# Nanobody substitutions against a DUF7674 domain-containing protein

Target, a DUF7674 domain-containing protein from Chloroflexota bacterium: MIGRRDVEGLVLKTSRSFAVNKDRLDWSQEWSHSRQPHLYILAGIYVRHMIVLSARGRRQDFPAGFQLIEEMLLEGDDYVRELAIHGFLEGFQTSDRPDDFVPYLLPVSKWWWEELELFWDSKVESLGSSGRPKPAEMSHP

Starting nanobody binder, numbered sequentially along the chain: QVQLVESGGGLVQVGGSLRLSCVVSGSASVLSVMGWYRQAPGKRREMVADITRSDRQPYAGSVKGRFTISRDNAKKTSYLQMNNVKPEDTGVYYCRLIAERQYWGQGTQVTVSS

Nothing here was measured in the laboratory; all structures and effects on binding are computed predictions.

Variant 1. V30T+R96W+Q102Y is predicted to be very harmful relative to the starting design. In CDR3, Q102 originally lies against target Y40 and H86 and hydrogen-bonds to target E90 and the H86 backbone. R96 (CDR3) and V30 (CDR1) only graze the target. The variant has no reliable bound structure, so crowding by the two new aromatic rings is only a possibility. The start remains the running best.

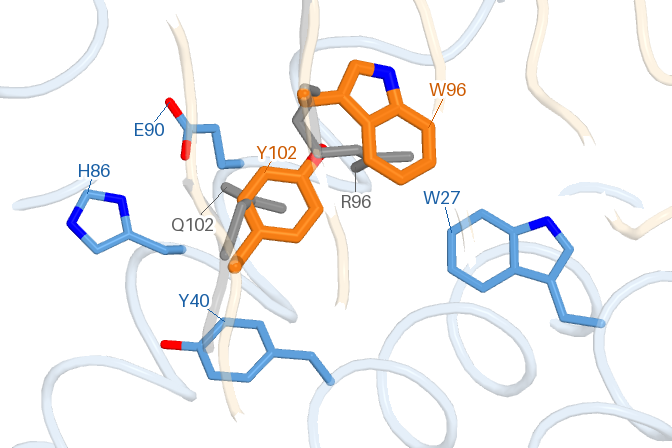
Q102Y and R96W, overlaid on the earlier pose, with old side chains in gray, new ones in orange and target W27, Y40, H86 and E90 in blue. These views use one predicted model apiece and draw its polar contacts as dashes; a bond that most other predictions lack is treated as absent in the text.

Variant 2. S32A+D50E+R101A is also predicted to do great harm. In CDR1, A32 gives up the serine's contact with target I41, and in CDR3, A101 loses the arginine's salt bridge to target E82. E50 in CDR2 reaches target R48, but the aspartate's packing on target W27 disappears, as does that of binder V33 and T52. The new charge pair apparently cannot offset these losses.

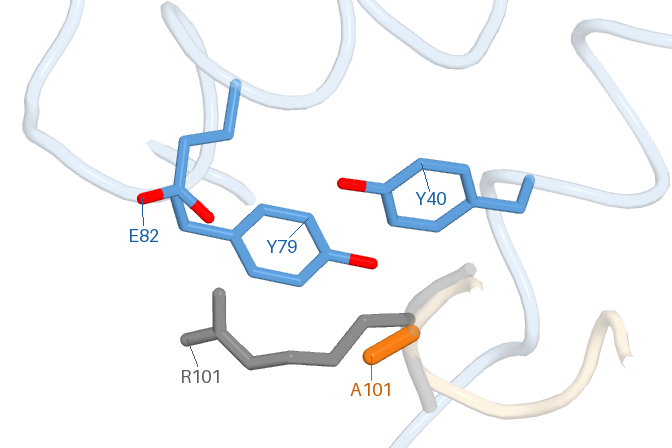
R101A with target Y40, Y79 and E82.

Variant 3. For S32H+T52V+R53M+Q102W, the prediction is strongly harmful. The CDR2 substitutions remove a hydrogen bond and a salt bridge to target E30, while H32 moves from target I41 to H38. W102 still rests on target Y40 and H86 but makes neither of the glutamine's hydrogen bonds. Polar contacts are thus lost in two regions at once, and their effects cannot be separated.

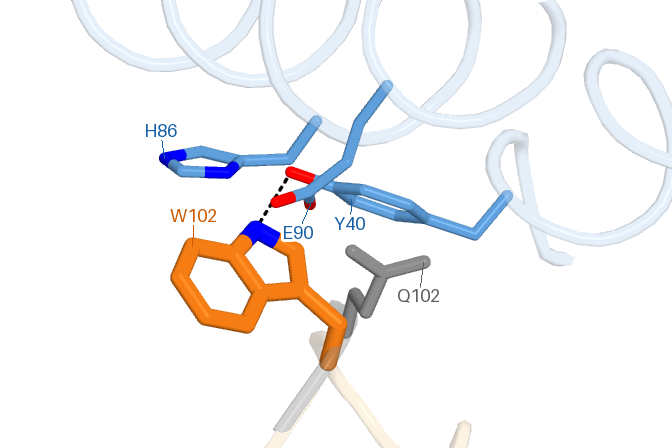
Q102W with target Y40, H86 and E90.

Variant 4. S54G+R56I+R101S is predicted to be very harmful. Both CDR2 positions disengage: 54 loses its backbone hydrogen bond to target E30, and 56 its salt bridge to target D26. S101 only brushes target Y40 and E82. Two salt bridges to acidic residues vanish with nothing substantial in their place, which may explain the decline.

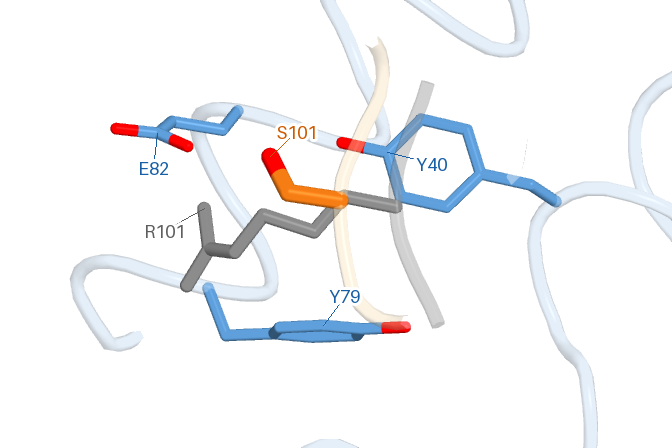
R101S with target Y40, Y79 and E82.

Variant 5. Combining R53G+R56I+I98M is predicted to be harmful. G53 and I56 make no lasting contact where the arginines paired with target E30 and D26. In CDR3, I98 spans target W27, Y40 and I41, whereas M98 reaches only Y40. Binder R96 and Q102 gain hydrogen bonds to target H86, seemingly too little to compensate.

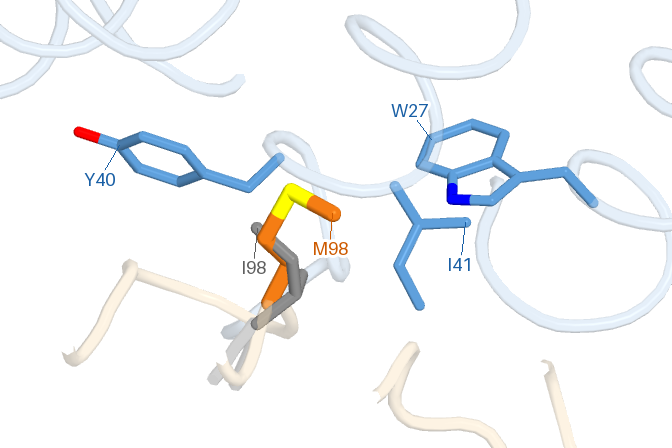
I98M with target W27, Y40 and I41.

Variant 6. V30L+S54L+I98V has a large harmful effect in the prediction. L30 finds no stable partner, and L54 exchanges a backbone hydrogen bond to target E30 for packing on target D26. The shorter V98 keeps target Y40 and I41 but misses W27, which binder V33, D50 and T52 also release. Losing this aromatic surface without a comparable replacement is a plausible cost.

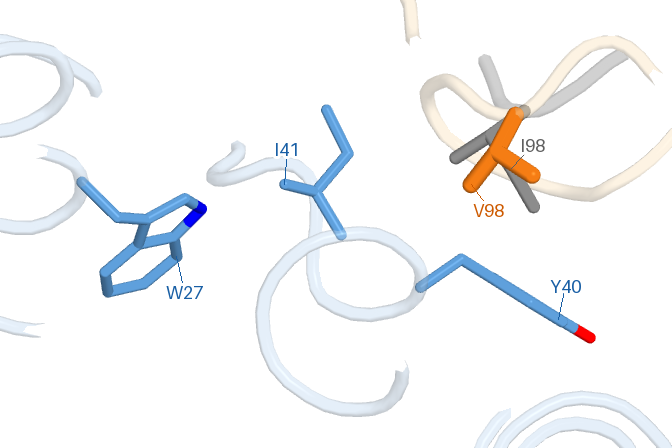
I98V with target W27, Y40 and I41.

Variant 7. D50F+R53D+R56T+E100D is predicted to be harmful. D53 puts a negative charge beside target E30, probably turning attraction into repulsion, and binder T52 and S54 lose their hydrogen bonds there. F50 stays on target W27, and T56 joins it, abandoning the arginine's salt bridge. In CDR3, D100 keeps the backbone hydrogen bond to target Y79 and adds a salt bridge to target R4, a gain that does not rescue the set.

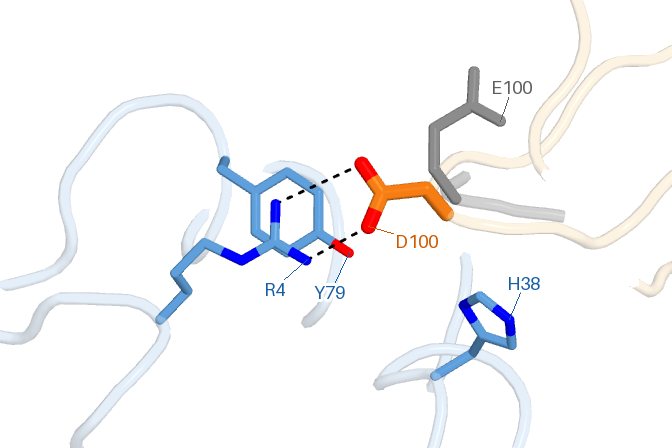
E100D with target R4, H38 and Y79.

Variant 8. With V33A+R96F+E100I+Q102L, the predicted effect is severely harmful. A33 shortens a CDR1 side chain that lay against target W27 and I41. Three charged or polar CDR3 residues become hydrophobic, including the glutamine that bonded to target E90. The model cannot place this variant with confidence, so its new contacts are unknown.

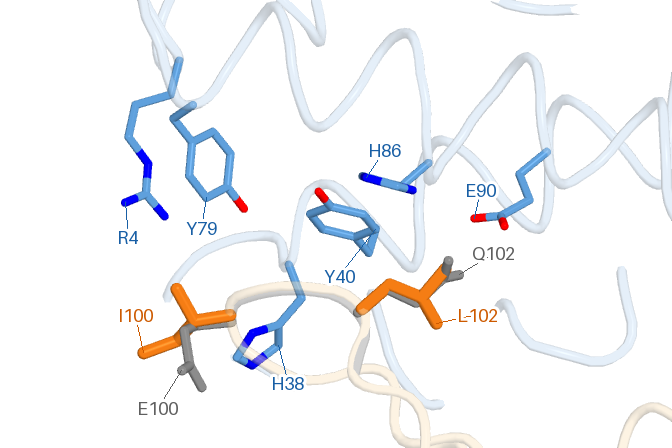
Q102L and E100I, overlaid on the earlier pose, with target R4, H38, Y40, Y79, H86 and E90.

Variant 9. S54K+E100Q+R101L is predicted to be very harmful. Leucine cannot reproduce the salt bridge from R101 to target E82. S54 and E100 bonded to target E30 and Y79 through their backbones, which a new side chain need not disturb. No dependable pose emerges, and the old contacts alone do not explain so large a decline.

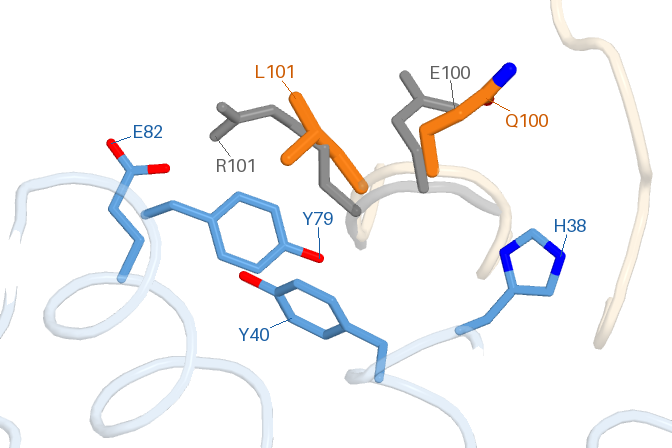
E100Q and R101L, overlaid on the earlier pose, with target H38, Y40, Y79 and E82.

Variant 10. The model predicts V30I+V33D+D50T+R96E to be highly harmful. D33 introduces a carboxylate where valine met hydrophobic target W27 and I41, T50 alters another W27 contact, and E96 reverses a CDR3 charge. Burying an acid could be costly, but the binding arrangement is too uncertain to show this.

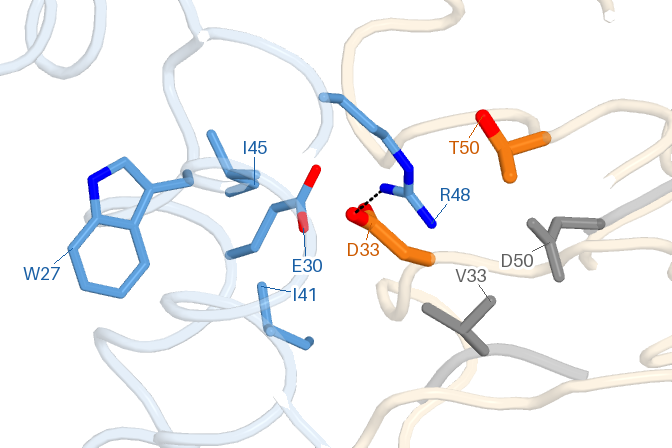
V33D and D50T with target W27, E30, I41, I45 and R48.

Variant 11. S32I+V33A+D50E+Q102F is predicted to be very harmful. I32 adds target H38 to its I41 contact, and E50 adds a salt bridge to target R48. However, A33 no longer reaches target I41, and F102 covers target Y40, H86 and G87 without hydrogen bonding. Every large hydrophobic residue tried at 102 has appeared in a much poorer variant, hinting that bulk fits badly there.

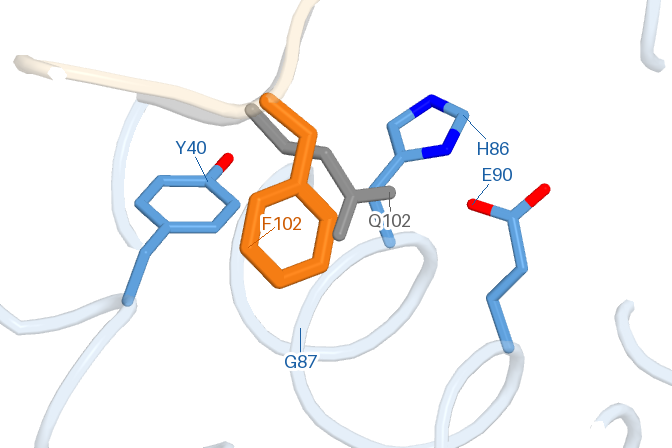
Q102F with target Y40, H86, G87 and E90.

Variant 12. A28T+Q57A+Q102S is predicted to be helpful. Positions 28 (CDR1) and 57 (CDR2) have no persistent target contact before or after. S102 keeps only target Y40, but binder R96 now hydrogen-bonds to the target H86 backbone, and framework W104 to target E90. The small serine may let these neighbors take over the glutamine's partners, although its effect is not isolated. The gain comes despite binder T52 and S54 losing hydrogen bonds to target E30. This variant becomes the running best.

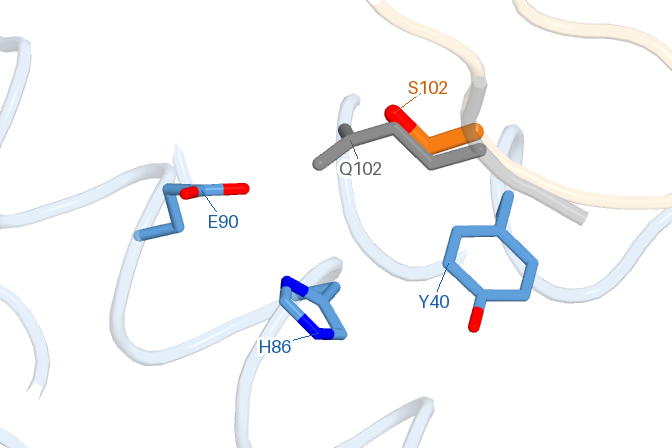
Q102S with target Y40, H86 and E90.

Variant 13. Added to that design, S54G+R56Y+A99L is predicted to be harmful. Y56 hydrogen-bonds to target D26 and packs on D26 and W27, where the arginine now made little contact. L99 in CDR3 gains a backbone hydrogen bond to target H38. Against this, G54 loses the serine's bond to target Q29, and binder R96 its bond to the target H86 backbone. The contacts do not clearly explain the net loss, and the set is dropped.

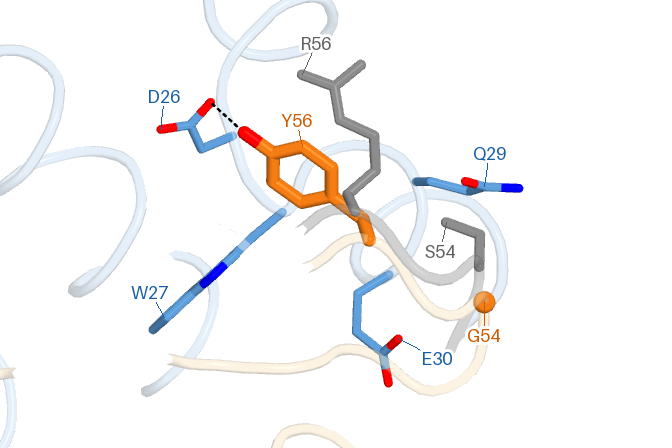
R56Y and S54G with target D26, W27, Q29 and E30.

Variant 14. The prediction for L31S+R56V+P58N+R101F is helpful. In CDR1, S31 hydrogen-bonds to the target E30 backbone, where leucine had no regular partner. V56 settles on target D26, while position 58 in CDR2 moves from D26 to target R48. F101 trades packing on target Y40 and the E82 salt bridge for packing on target Y79. That bridge is therefore dispensable, and an aromatic ring may offer a replacement that alanine, serine and leucine do not. All four substitutions enter the running best.

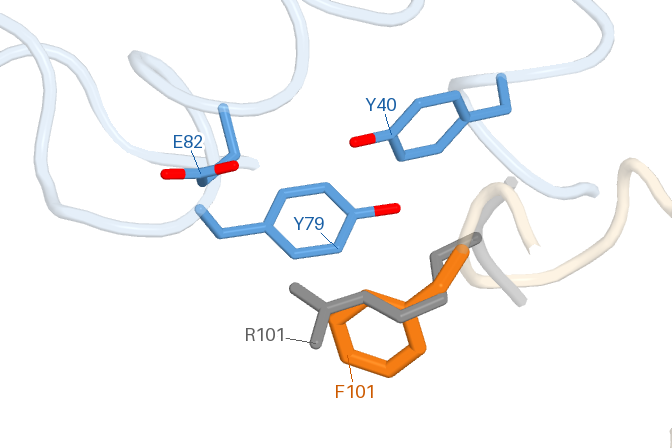
R101F with target Y40, Y79 and E82.

Variant 15. V33I+T52L+I98L is predicted to be helpful, and the binder shifts on the target. All three positions leave target W27. I33 lies against target I41 and G44, L52 moves from target E30 to D23 and R48, and L98 retains only target Y40. Binder V56 and G61 gain backbone hydrogen bonds to target R48 and D96, and A99 packs on target H38, while framework Q39 loses some contacts. The larger side chains at 33 and 52 may favor this new seating, in which packing on W27 seems unnecessary. The set is carried into the running best.

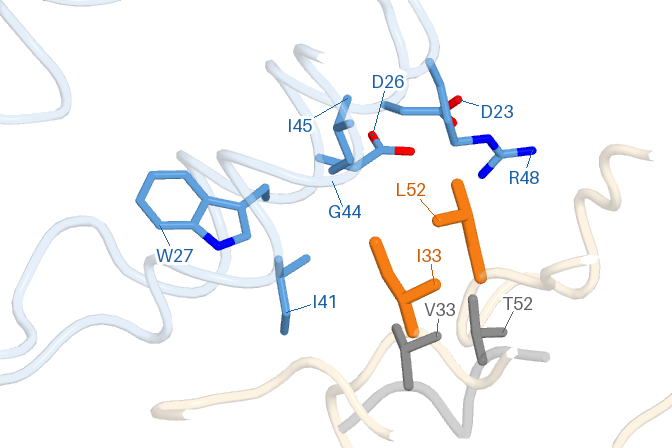
T52L and V33I with target D23, D26, W27, I41, G44, I45 and R48.

Variant 16. S29N+L98V+E100L is predicted to be very harmful. L100 preserves the contacts with target H38 and Y79 but cannot form the salt bridge that E100 now makes with target R4. V98 still touches target Y40, and N29 in CDR1 loses a marginal contact with target H38. Binder I33 leaves target G44, and the new backbone bonds from V56 and G61 disappear, suggesting that the shifted pose loosens. The set is not kept.

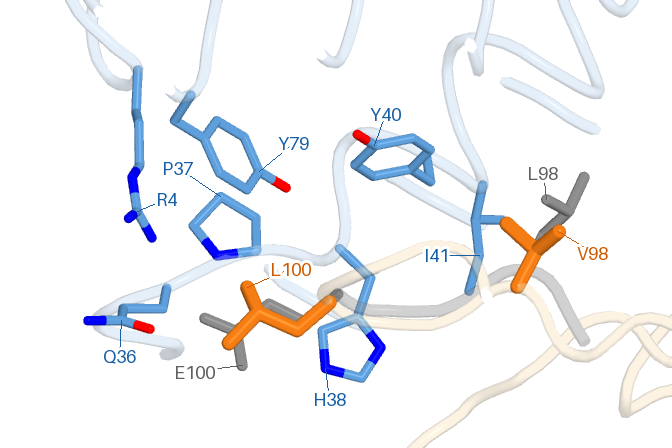
E100L and L98V with target R4, Q36, P37, H38, Y40, I41 and Y79.

The best design overall is variant 15, which includes the substitutions of variants 12 and 14. It is predicted to be far better than the start, with a confidently modelled interface.

Final sequence: QVQLVESGGGLVQVGGSLRLSCVVSGSTSVSSIMGWYRQAPGKRREMVADILRSDVANYAGSVKGRFTISRDNAKKTSYLQMNNVKPEDTGVYYCRLLAEFSYWGQGTQVTVSS

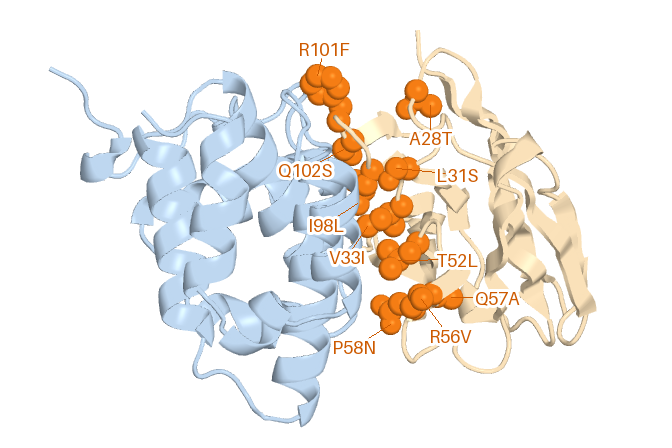
The final complex, with the target in pale blue, the binder in pale orange and side chains that differ from the start as orange spheres.

The predictions favor a binder that joins hydrophobic packing to a few well-placed charges, although no substitution was tested alone. In CDR3, they favor arginine at 96 for target E90 and the H86 backbone, glutamate at 100 for target R4, and an aromatic ring at 101 for target Y79. Leucine at 98 and a small serine at 102 rest on target Y40, while A99 bonds to its backbone.

In the other loops, the preferred residues are serine at 31 for target E30, W31 and H38, isoleucine at 33 for target I41 and G44, and leucine at 52 for target D23 and R48. Binder D50 and the V56 backbone also engage R48. The unchanged framework carries much of the rest: Y37 and M47 meet target T94, Q39 and R45 meet target W120, R44 meets target Q93, S95 and P98, and G61 meets target D96.

The predictions argue against replacing R96, placing large hydrophobic residues at 102, removing the charge at 100, or using alanine or aspartate at 33 or valine at 98. An acid at 53, beside target E30 in the starting pose, also looks unfavorable. An added salt bridge is no guarantee of better predicted binding when surrounding contacts are lost.